The binder covers a surface near the N-terminus of its target, a MerR family transcriptional regulator from Oceanobacillus. This surface is made of the target's opening loop, the helical segments that follow it and a neighboring pair of strands. The binder is an 82-residue minibinder. All structures and binding outcomes described here are computed, not measured.

The target sequence is: MKTLYLISLYGLCQIINVPLGTVKKWIDEYDTYIPKTKINGVTYFELEAIDVLKFIKIYTEEKLEKIKIENMLANTTFVLTEEL

The starting design is: NELEDVLTDEEMKEAKRDYLEQAENLLEQADDEQLFNLAEQIANEMRAVLRYYFKSKGLPTSQAEEFYAYMRRLIEEARAQQ

Predicted structure:
């Protein structure tokens, strides 16, 4: 069967270099756009979540409003680029 | 400089506890290779997180390696009981 490529909340924060509190806030605010799964009651994130959160980071730093960022997320397809 | 990196000292304490609890949770119910593989991913991730934290403080990473060795032993013991 296929190997699970999952990352916990702490690893996610380290990879994108963003403080834990901020990442928790974004995960809550953009919940439906951040791919995740639960295993034994614990939430883990799919690797695509890295790209989604980097996107959120960029546009939050550019001061775009949440609604605009959400609209962009809804219209963007995230493909893992690690394979390239 | 005045801002902490990714995790504060208190958040690091919580992260260490959470990593251990996550591994124990996975290993208690592990009856297939996927759960053992995930527990190993968690241990490797924790090691990287702790190493980064200690390096950012200018401290030796020996505590990260000690905690990692402990988690590896838990995983090995669980596999042996499979």
């Amino acid at each position: 069967m296929k190997t699970l490529y999952l990352i916990s909340l702490y690893g996610l924060c380290q990879i994108i270099n963003v403080p834990l509190g901020t990442v928790k806030k974004w995960i809550d605010e953009y919940d439906t756009y951040i791919p995740k799964t639960k295993i034994n009651g614990v939430t883990y994130f799919e690797l695509e979540a890295i790209d989604v959160l980097k996107f959120i980071k960029i546009y939050t730093e550019e001061k775009l409003e949440k609604i605009k960022i959400e609209n962009m997320l809804a219209n963007t397809t995230f493909v893992l680029t690690e394979e390239l | 400089n005045e801002l902490e990196d990714v995790l504060t000292d208190e958040e690091m304490k919580e992260a260490k506890r959470d990593y251990l609890e996550q591994a124990e949770n996975l290993l208690e119910q592990a009856d297939d290779e996927q759960l053992f593989n995930l527990a190993e991913q968690i241990a490797n991730e924790m090691r990287a997180v702790l190493r980064y934290y200690f390096k950012s403080k200018g401290l030796p990473t020996s505590q990260a390696e000690e905690f990692y060795a402990y988690m590896r032993r838990l995983i090995e013991e669980a596999r042996a009981q499979q």

At the start, the binder's N-terminal loop lies against target Y10, C13, N17, V18 and L20. Its first helix runs past target Y10 toward N40, V42 and Y44, while its second helix crosses target L6, S8, G11 and Q14. Each round makes one substitution in the working design, meaning the best binder so far, and is judged against it.

Binder L26, in the first helix, only grazes target I39, N40 and Y44. What does L26M do? Predicted affinity falls sharply, and the starting design is kept. The variant cannot be placed reliably on the target. Such light contacts do not explain so large a loss, though the branched leucine may support the binder's own fold better than a flexible methionine.

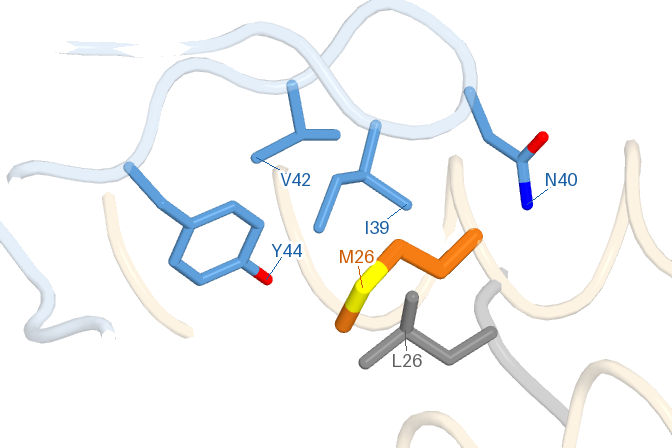
L26M is shown near target I39, N40, V42 and Y44, with the old side chain in gray, the new one in orange and target residues in blue. Only one of the repeated predictions is pictured each time, with dashes for its possible hydrogen bonds; the text counts only contacts that most of the models share.

In the second helix, binder Q41 brushes target T3, L4, Y5 and L6. How does Q41V compare? It scores far below the starting design and is dropped. No dependable binding arrangement emerges. Valine is short, favors helices less and has no side-chain hydrogen-bonding group, so it may be a poor partner for the backbone of this target loop.

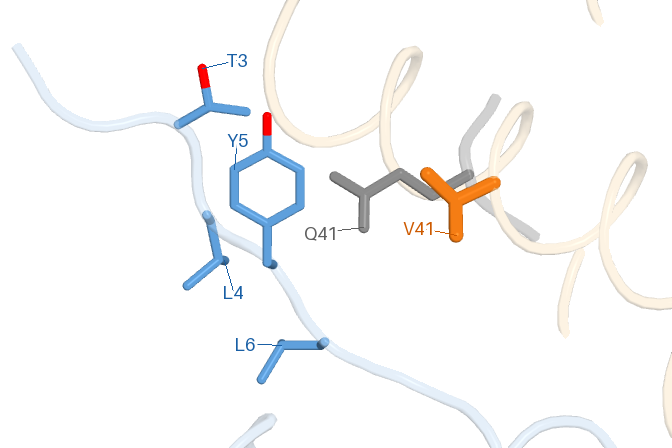
Q41V is shown with target T3, L4, Y5 and L6.

Binder L7, in the N-terminal loop, rests against target Y10 and L20. What follows from L7F? Predicted affinity rises, and F7 enters the working design. The phenylalanine keeps both partners and also reaches target C13, suggesting that the larger ring fills this hydrophobic patch more completely.

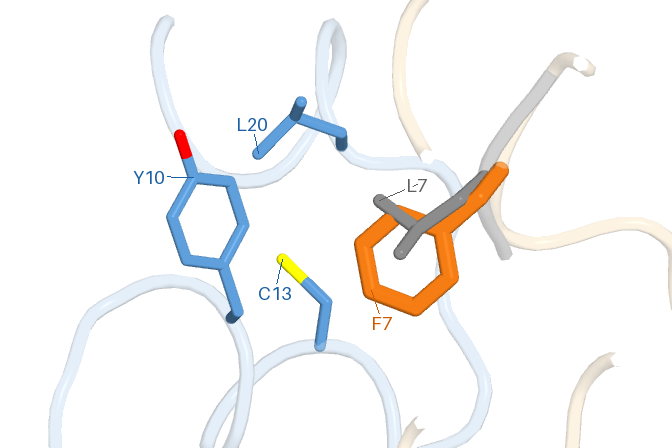
L7F appears beside target Y10, C13 and L20.

What happens with I42V, where the binder's second helix sets an isoleucine against target Y44? Predicted affinity is about the same, and I42 stays. Valine, one carbon smaller, makes only glancing contact with the tyrosine, so close packing at this spot seems to contribute little.

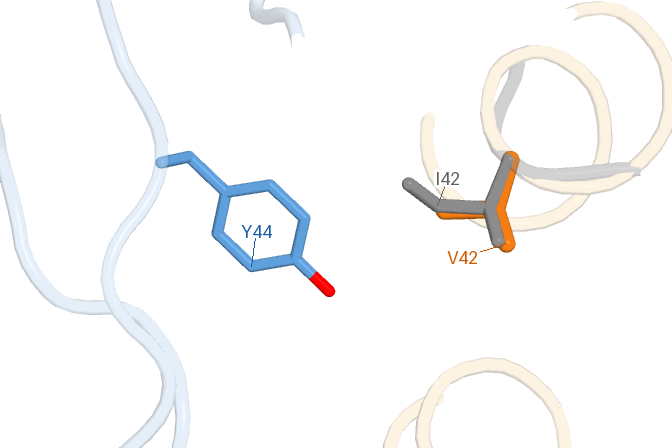
I42V is shown next to target Y44.

Binder E45, in the second helix, lies against target S8 and G11, hydrogen-bonding to the backbone of both and to the serine side chain. How does E45F fare? It is predicted to bind much more weakly and is discarded. The model finds no convincing placement for it. A likely reason is that a bulky, nonpolar ring cannot supply the hydrogen bonds that glutamate makes near the start of a target helix.

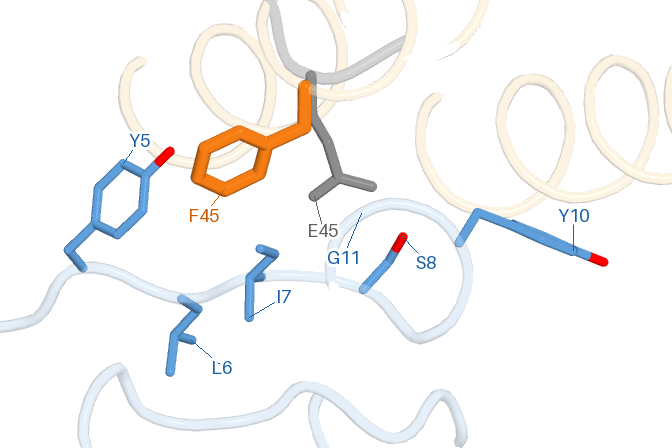
E45F is laid onto the earlier design's pose, with target Y5, L6, I7, S8, Y10 and G11.

In the working design, Q29 of the first helix makes only slight contact with target N40. What is the effect of Q29N? Predicted affinity decreases steeply, so Q29 is retained. The variant's position on the target is uncertain, and the faint original contact does not account for that. Asparagine's low preference for helices is one possible cause.

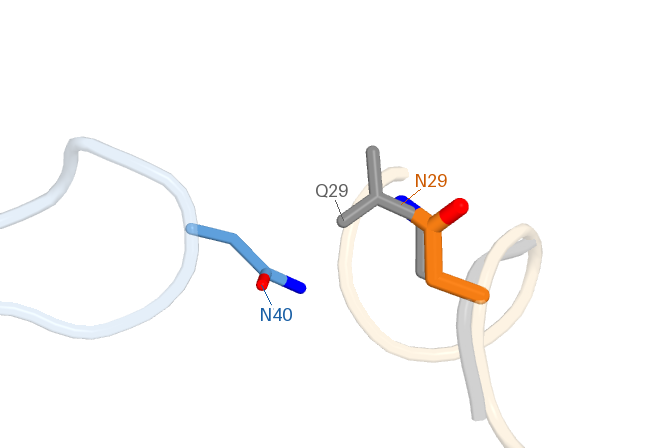
Q29N is overlaid on the earlier design's pose beside target N40.

Binder I42 still sits against target Y44. How does its isomer perform in I42L? The two designs are roughly level by the score, and isoleucine remains. Leucine also leans on the tyrosine. Together with the valine result, this suggests that the position accepts aliphatic side chains of several shapes.

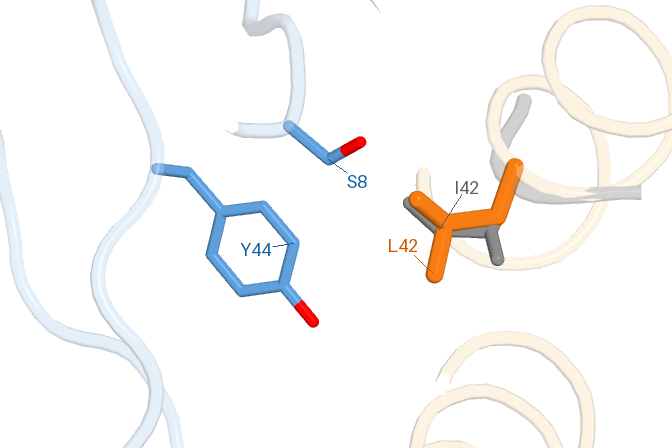
I42L is shown with target S8 and Y44.

Binder Q22, in the first helix, contacts target V42 and Y44 and hydrogen-bonds to the latter. What comes of Q22M? Predicted affinity increases, and M22 joins F7 in the working design. Methionine gives up the hydrogen bond and the V42 contact, settling among target S8, Y10 and Y44. Elsewhere, binder N25 gains a hydrogen bond to the backbone of target N40, binder L38 loses contact with target I39, and binder Q41 loses a hydrogen bond to the backbone of target L6. A flexible, nonpolar chain probably suits the space between the tyrosines, although the other adjustments may contribute.

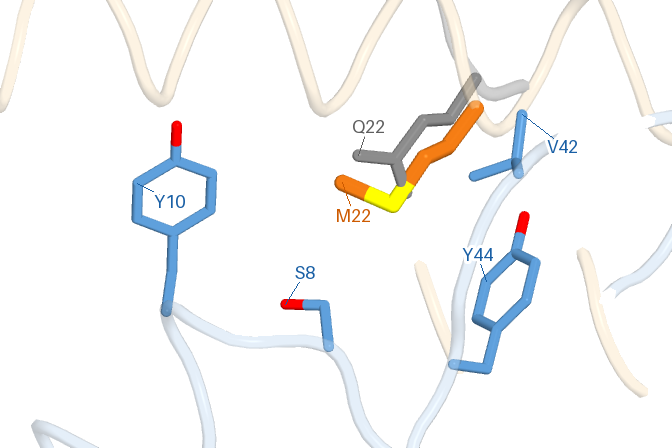
Q22M appears among target S8, Y10, V42 and Y44.

Binder Q41 now hydrogen-bonds to the backbone of target L4. Where does Q41Y leave the design? It is inferior by the score and is set aside. Tyrosine merely skims target T3 and L4. Binder L38 gains contact with target Y44, but binder N25 loses its packing against target N40, and binder Q34 and E45 lose their hydrogen bonds to the backbone of target K2 and G11, respectively. Since valine also scored lower, glutamine's slender shape and amide tip appear to suit this loop.

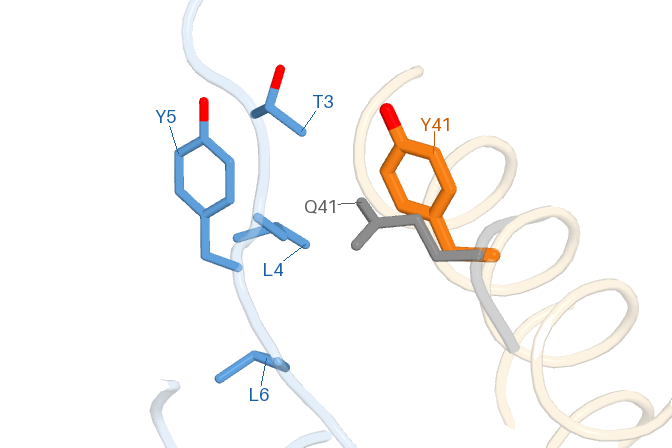
Q41Y is drawn with target T3, L4, Y5 and L6.

Early in the second helix, binder Q34 touches target K2 and L4 and hydrogen-bonds to the K2 backbone. What does Q34E change? Predicted affinity hardly moves, and Q34 is kept. Glutamate holds on to target L4 but not K2, and binder N25 no longer nestles against target N40. The bond to K2 therefore looks dispensable.

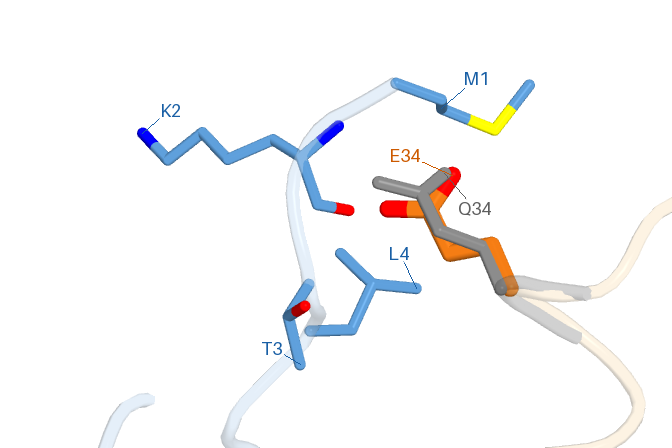
Q34E is shown alongside target M1, K2, T3 and L4.

How does E45M turn out, given that the binder's glutamate hydrogen-bonds to target S8 and G11? Predicted affinity falls a long way, and E45 stays. No reliable complex is modelled. Methionine is unbranched and similar to glutamate in length, which points to the missing carboxylate, more than to bulk, as the trouble here and with phenylalanine.

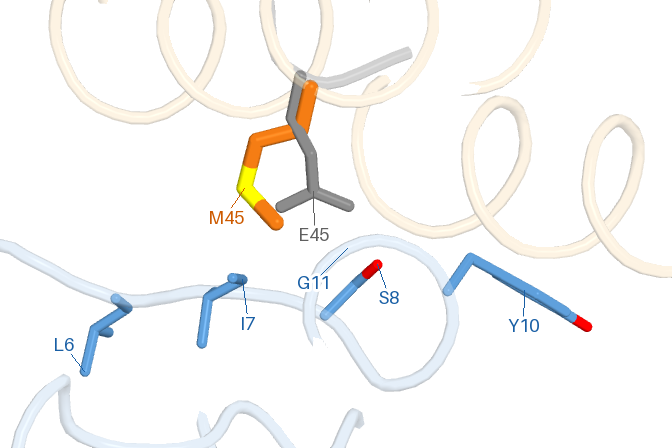
E45M is laid onto the earlier design's pose, near target L6, I7, S8, Y10 and G11.

Binder A48, in the second helix, is just within reach of target Q14. What is the result of A48S? The variant scores about even with the working design and is not adopted. Serine touches Q14 just as lightly, and its hydroxyl apparently finds no useful partner on the target.

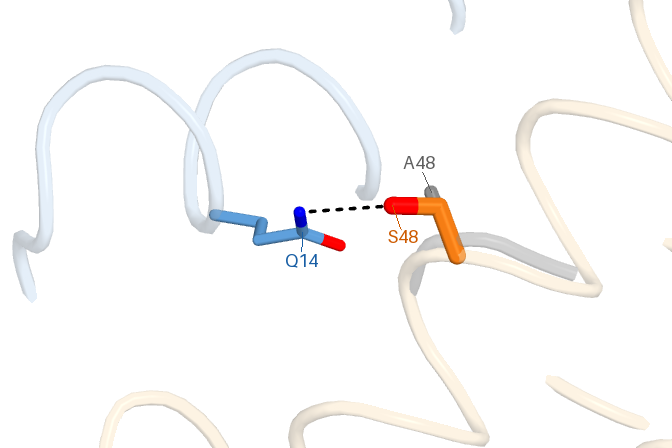
A48S appears next to target Q14.

Farther along that helix, binder Y53 has no consistent contact with the target. What does Y53F bring? Predicted affinity is essentially unchanged, so Y53 remains. Phenylalanine makes no lasting contact either, which fits a position where the hydroxyl plays no part in the interface.

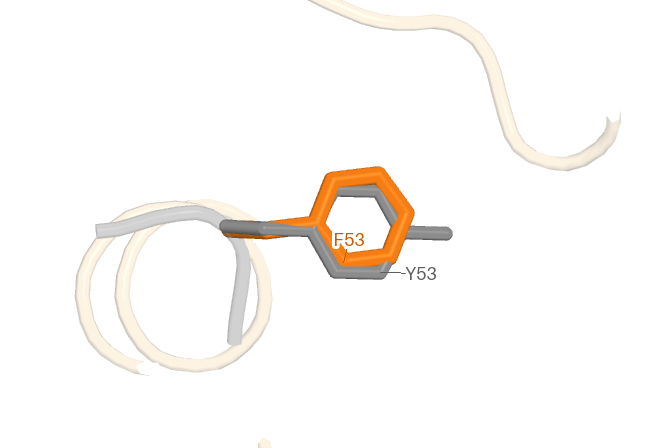
Y53F is shown with no target residue close enough to be drawn.

Binder Q29 continues to brush target N40. How does Q29A compare? It is predicted to bind about as tightly as the working design, which keeps Q29. Alanine sits snugly against N40, so the glutamine amide seems unnecessary. Alanine and glutamine both favor helices more than asparagine does, which may explain why only Q29N was costly, although that substitution was made in an earlier working design.

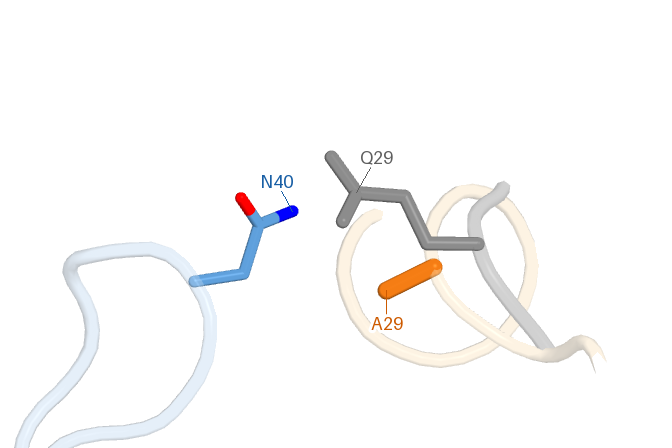
Q29A is drawn beside target N40.

In the first helix, binder E14 lies at the fringe of target Y10. What happens with E14V? Predicted affinity holds roughly steady, and the substitution is not carried forward. Valine also only grazes Y10, while binder N25 loses its packing against target N40. The position is probably too peripheral for a nonpolar side chain to gain much from the ring.

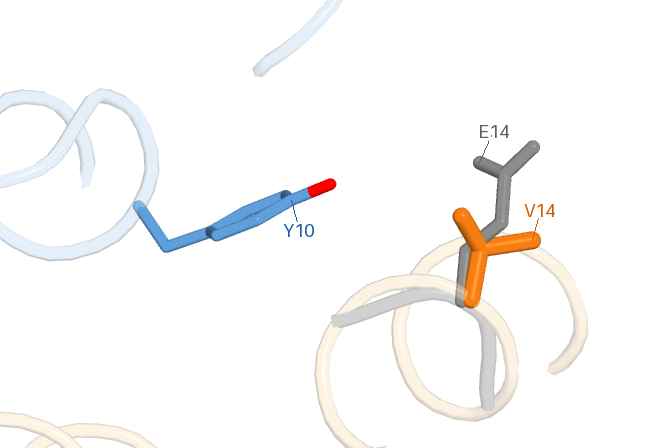
E14V is shown near target Y10.

Binder E45 retains its hydrogen bonds to target S8 and G11. How does a shorter, neutral polar side chain fare in E45N? It is far inferior by the score and is rejected. The binder shifts on the target, leaving asparagine in faint contact with target I7. Binder M22 parts from target Y10, and binder N25 loses packing and a hydrogen bond with target N40. Considering phenylalanine and methionine too, the site seems to need glutamate's combination of reach and charge, and polarity alone does not suffice.

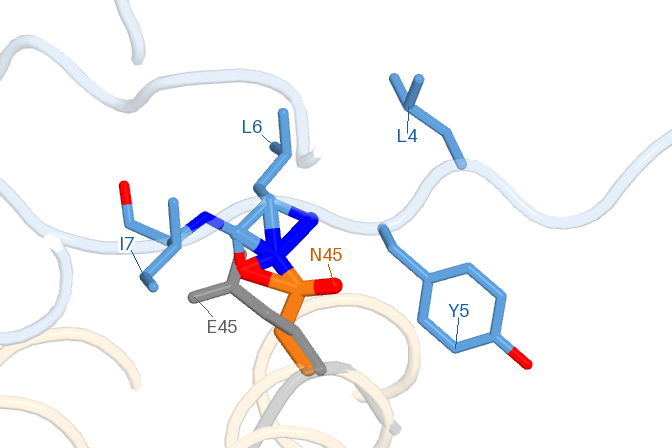
E45N is shown with the old binder laid onto the new pose, beside target L4, Y5, L6 and I7.

Binder N25, in the first helix, rests against target N40 and hydrogen-bonds to both its side chain and its backbone. What does N25S do? There is little change in predicted affinity, and N25 stays. Serine keeps hydrogen bonds to the N40 side chain but loses the packing and the bond to the target backbone. A small polar residue appears to be enough here.

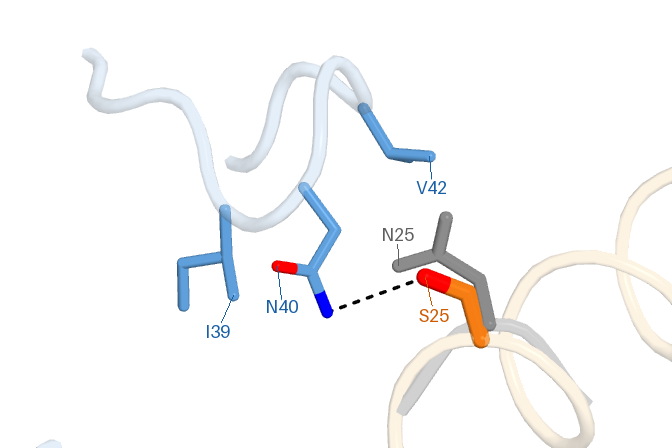
N25S appears with target I39, N40 and V42.

In the binder's loop, F7 lies against target Y10, C13 and L20. What does adding a hydroxyl through F7Y do? The variant scores on a par with the working design, so F7 is retained. Tyrosine still contacts target Y10 and C13 and hydrogen-bonds to the backbone of target Y10 and Q14, but leaves L20. Binder V49 gains contact with target Y10 as binder M22 loses it, and binder N25 loses its packing against target N40. These gains and losses plausibly cancel.

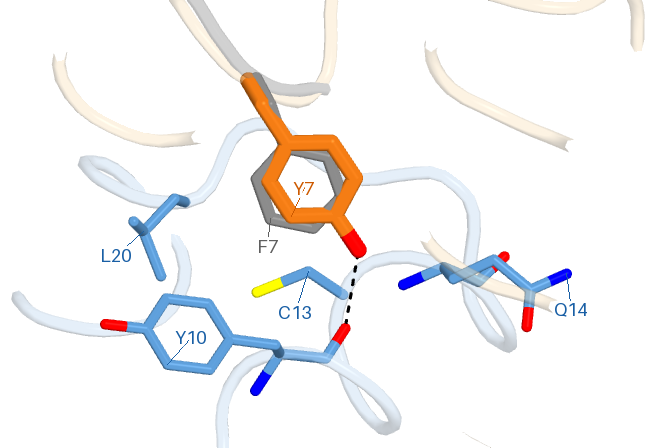
F7Y is drawn among target Y10, C13, Q14 and L20.

Binder A15, in the first helix, sits directly against target Y10. What follows from A15R? Predicted affinity decreases greatly, and A15 is kept. The variant has no well-defined position on the target. The likeliest explanation is that a long, charged arginine cannot fit where a methyl group lets the helix approach the tyrosine closely.

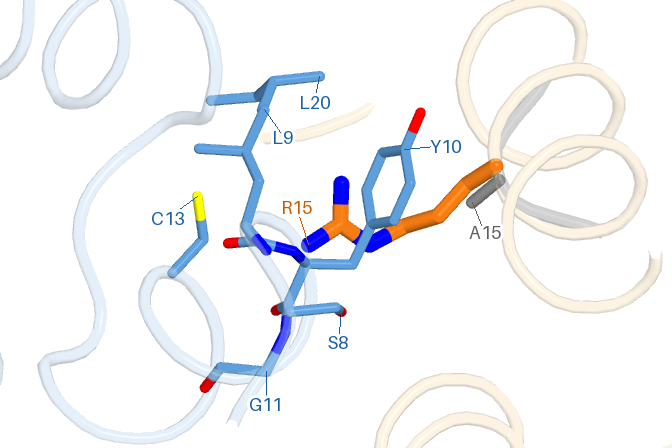
A15R is laid onto the earlier design's pose, with target S8, L9, Y10, G11, C13 and L20.

The best design overall carries L7F and Q22M. It scores above the starting design, and its interface is modelled with confidence.

Its sequence is: NELEDVFTDEEMKEAKRDYLEMAENLLEQADDEQLFNLAEQIANEMRAVLRYYFKSKGLPTSQAEEFYAYMRRLIEEARAQQ

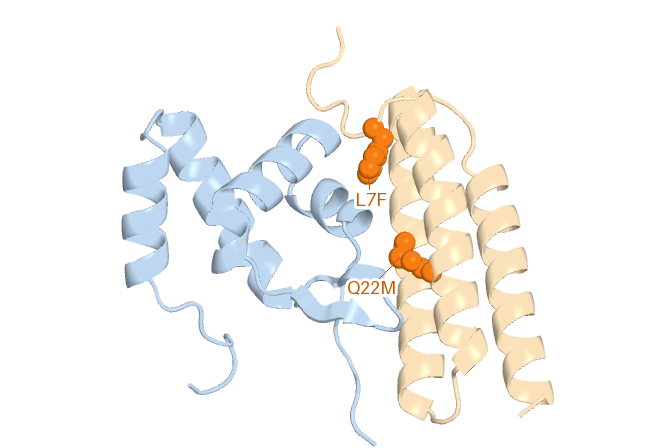
The whole final complex is shown with the target in pale blue, the binder in pale orange and the side chains changed by L7F and Q22M as orange spheres.

The predictions favor a binder that surrounds target Y10 with well-fitted, largely nonpolar side chains: an aromatic ring at binder position 7 that also reaches target C13, a small alanine at 15, and a methionine at 22 that spans target Y10 and Y44. Beside this patch they favor specific polar contacts, above all glutamate at binder position 45 for target S8 and G11, along with glutamine at 41 for the backbone of the target's opening loop.

Binder positions 14, 25, 34, 42, 48 and 53 tolerate the substitutions tried without a predicted gain, and position 29 accepts glutamine or alanine. The predictions argue against replacing binder E45 with a nonpolar or shorter neutral residue, putting arginine at 15, or using valine or tyrosine at 41. They also disfavor methionine at 26 and asparagine at 29, so a binder residue that hardly meets the target is not necessarily free to change.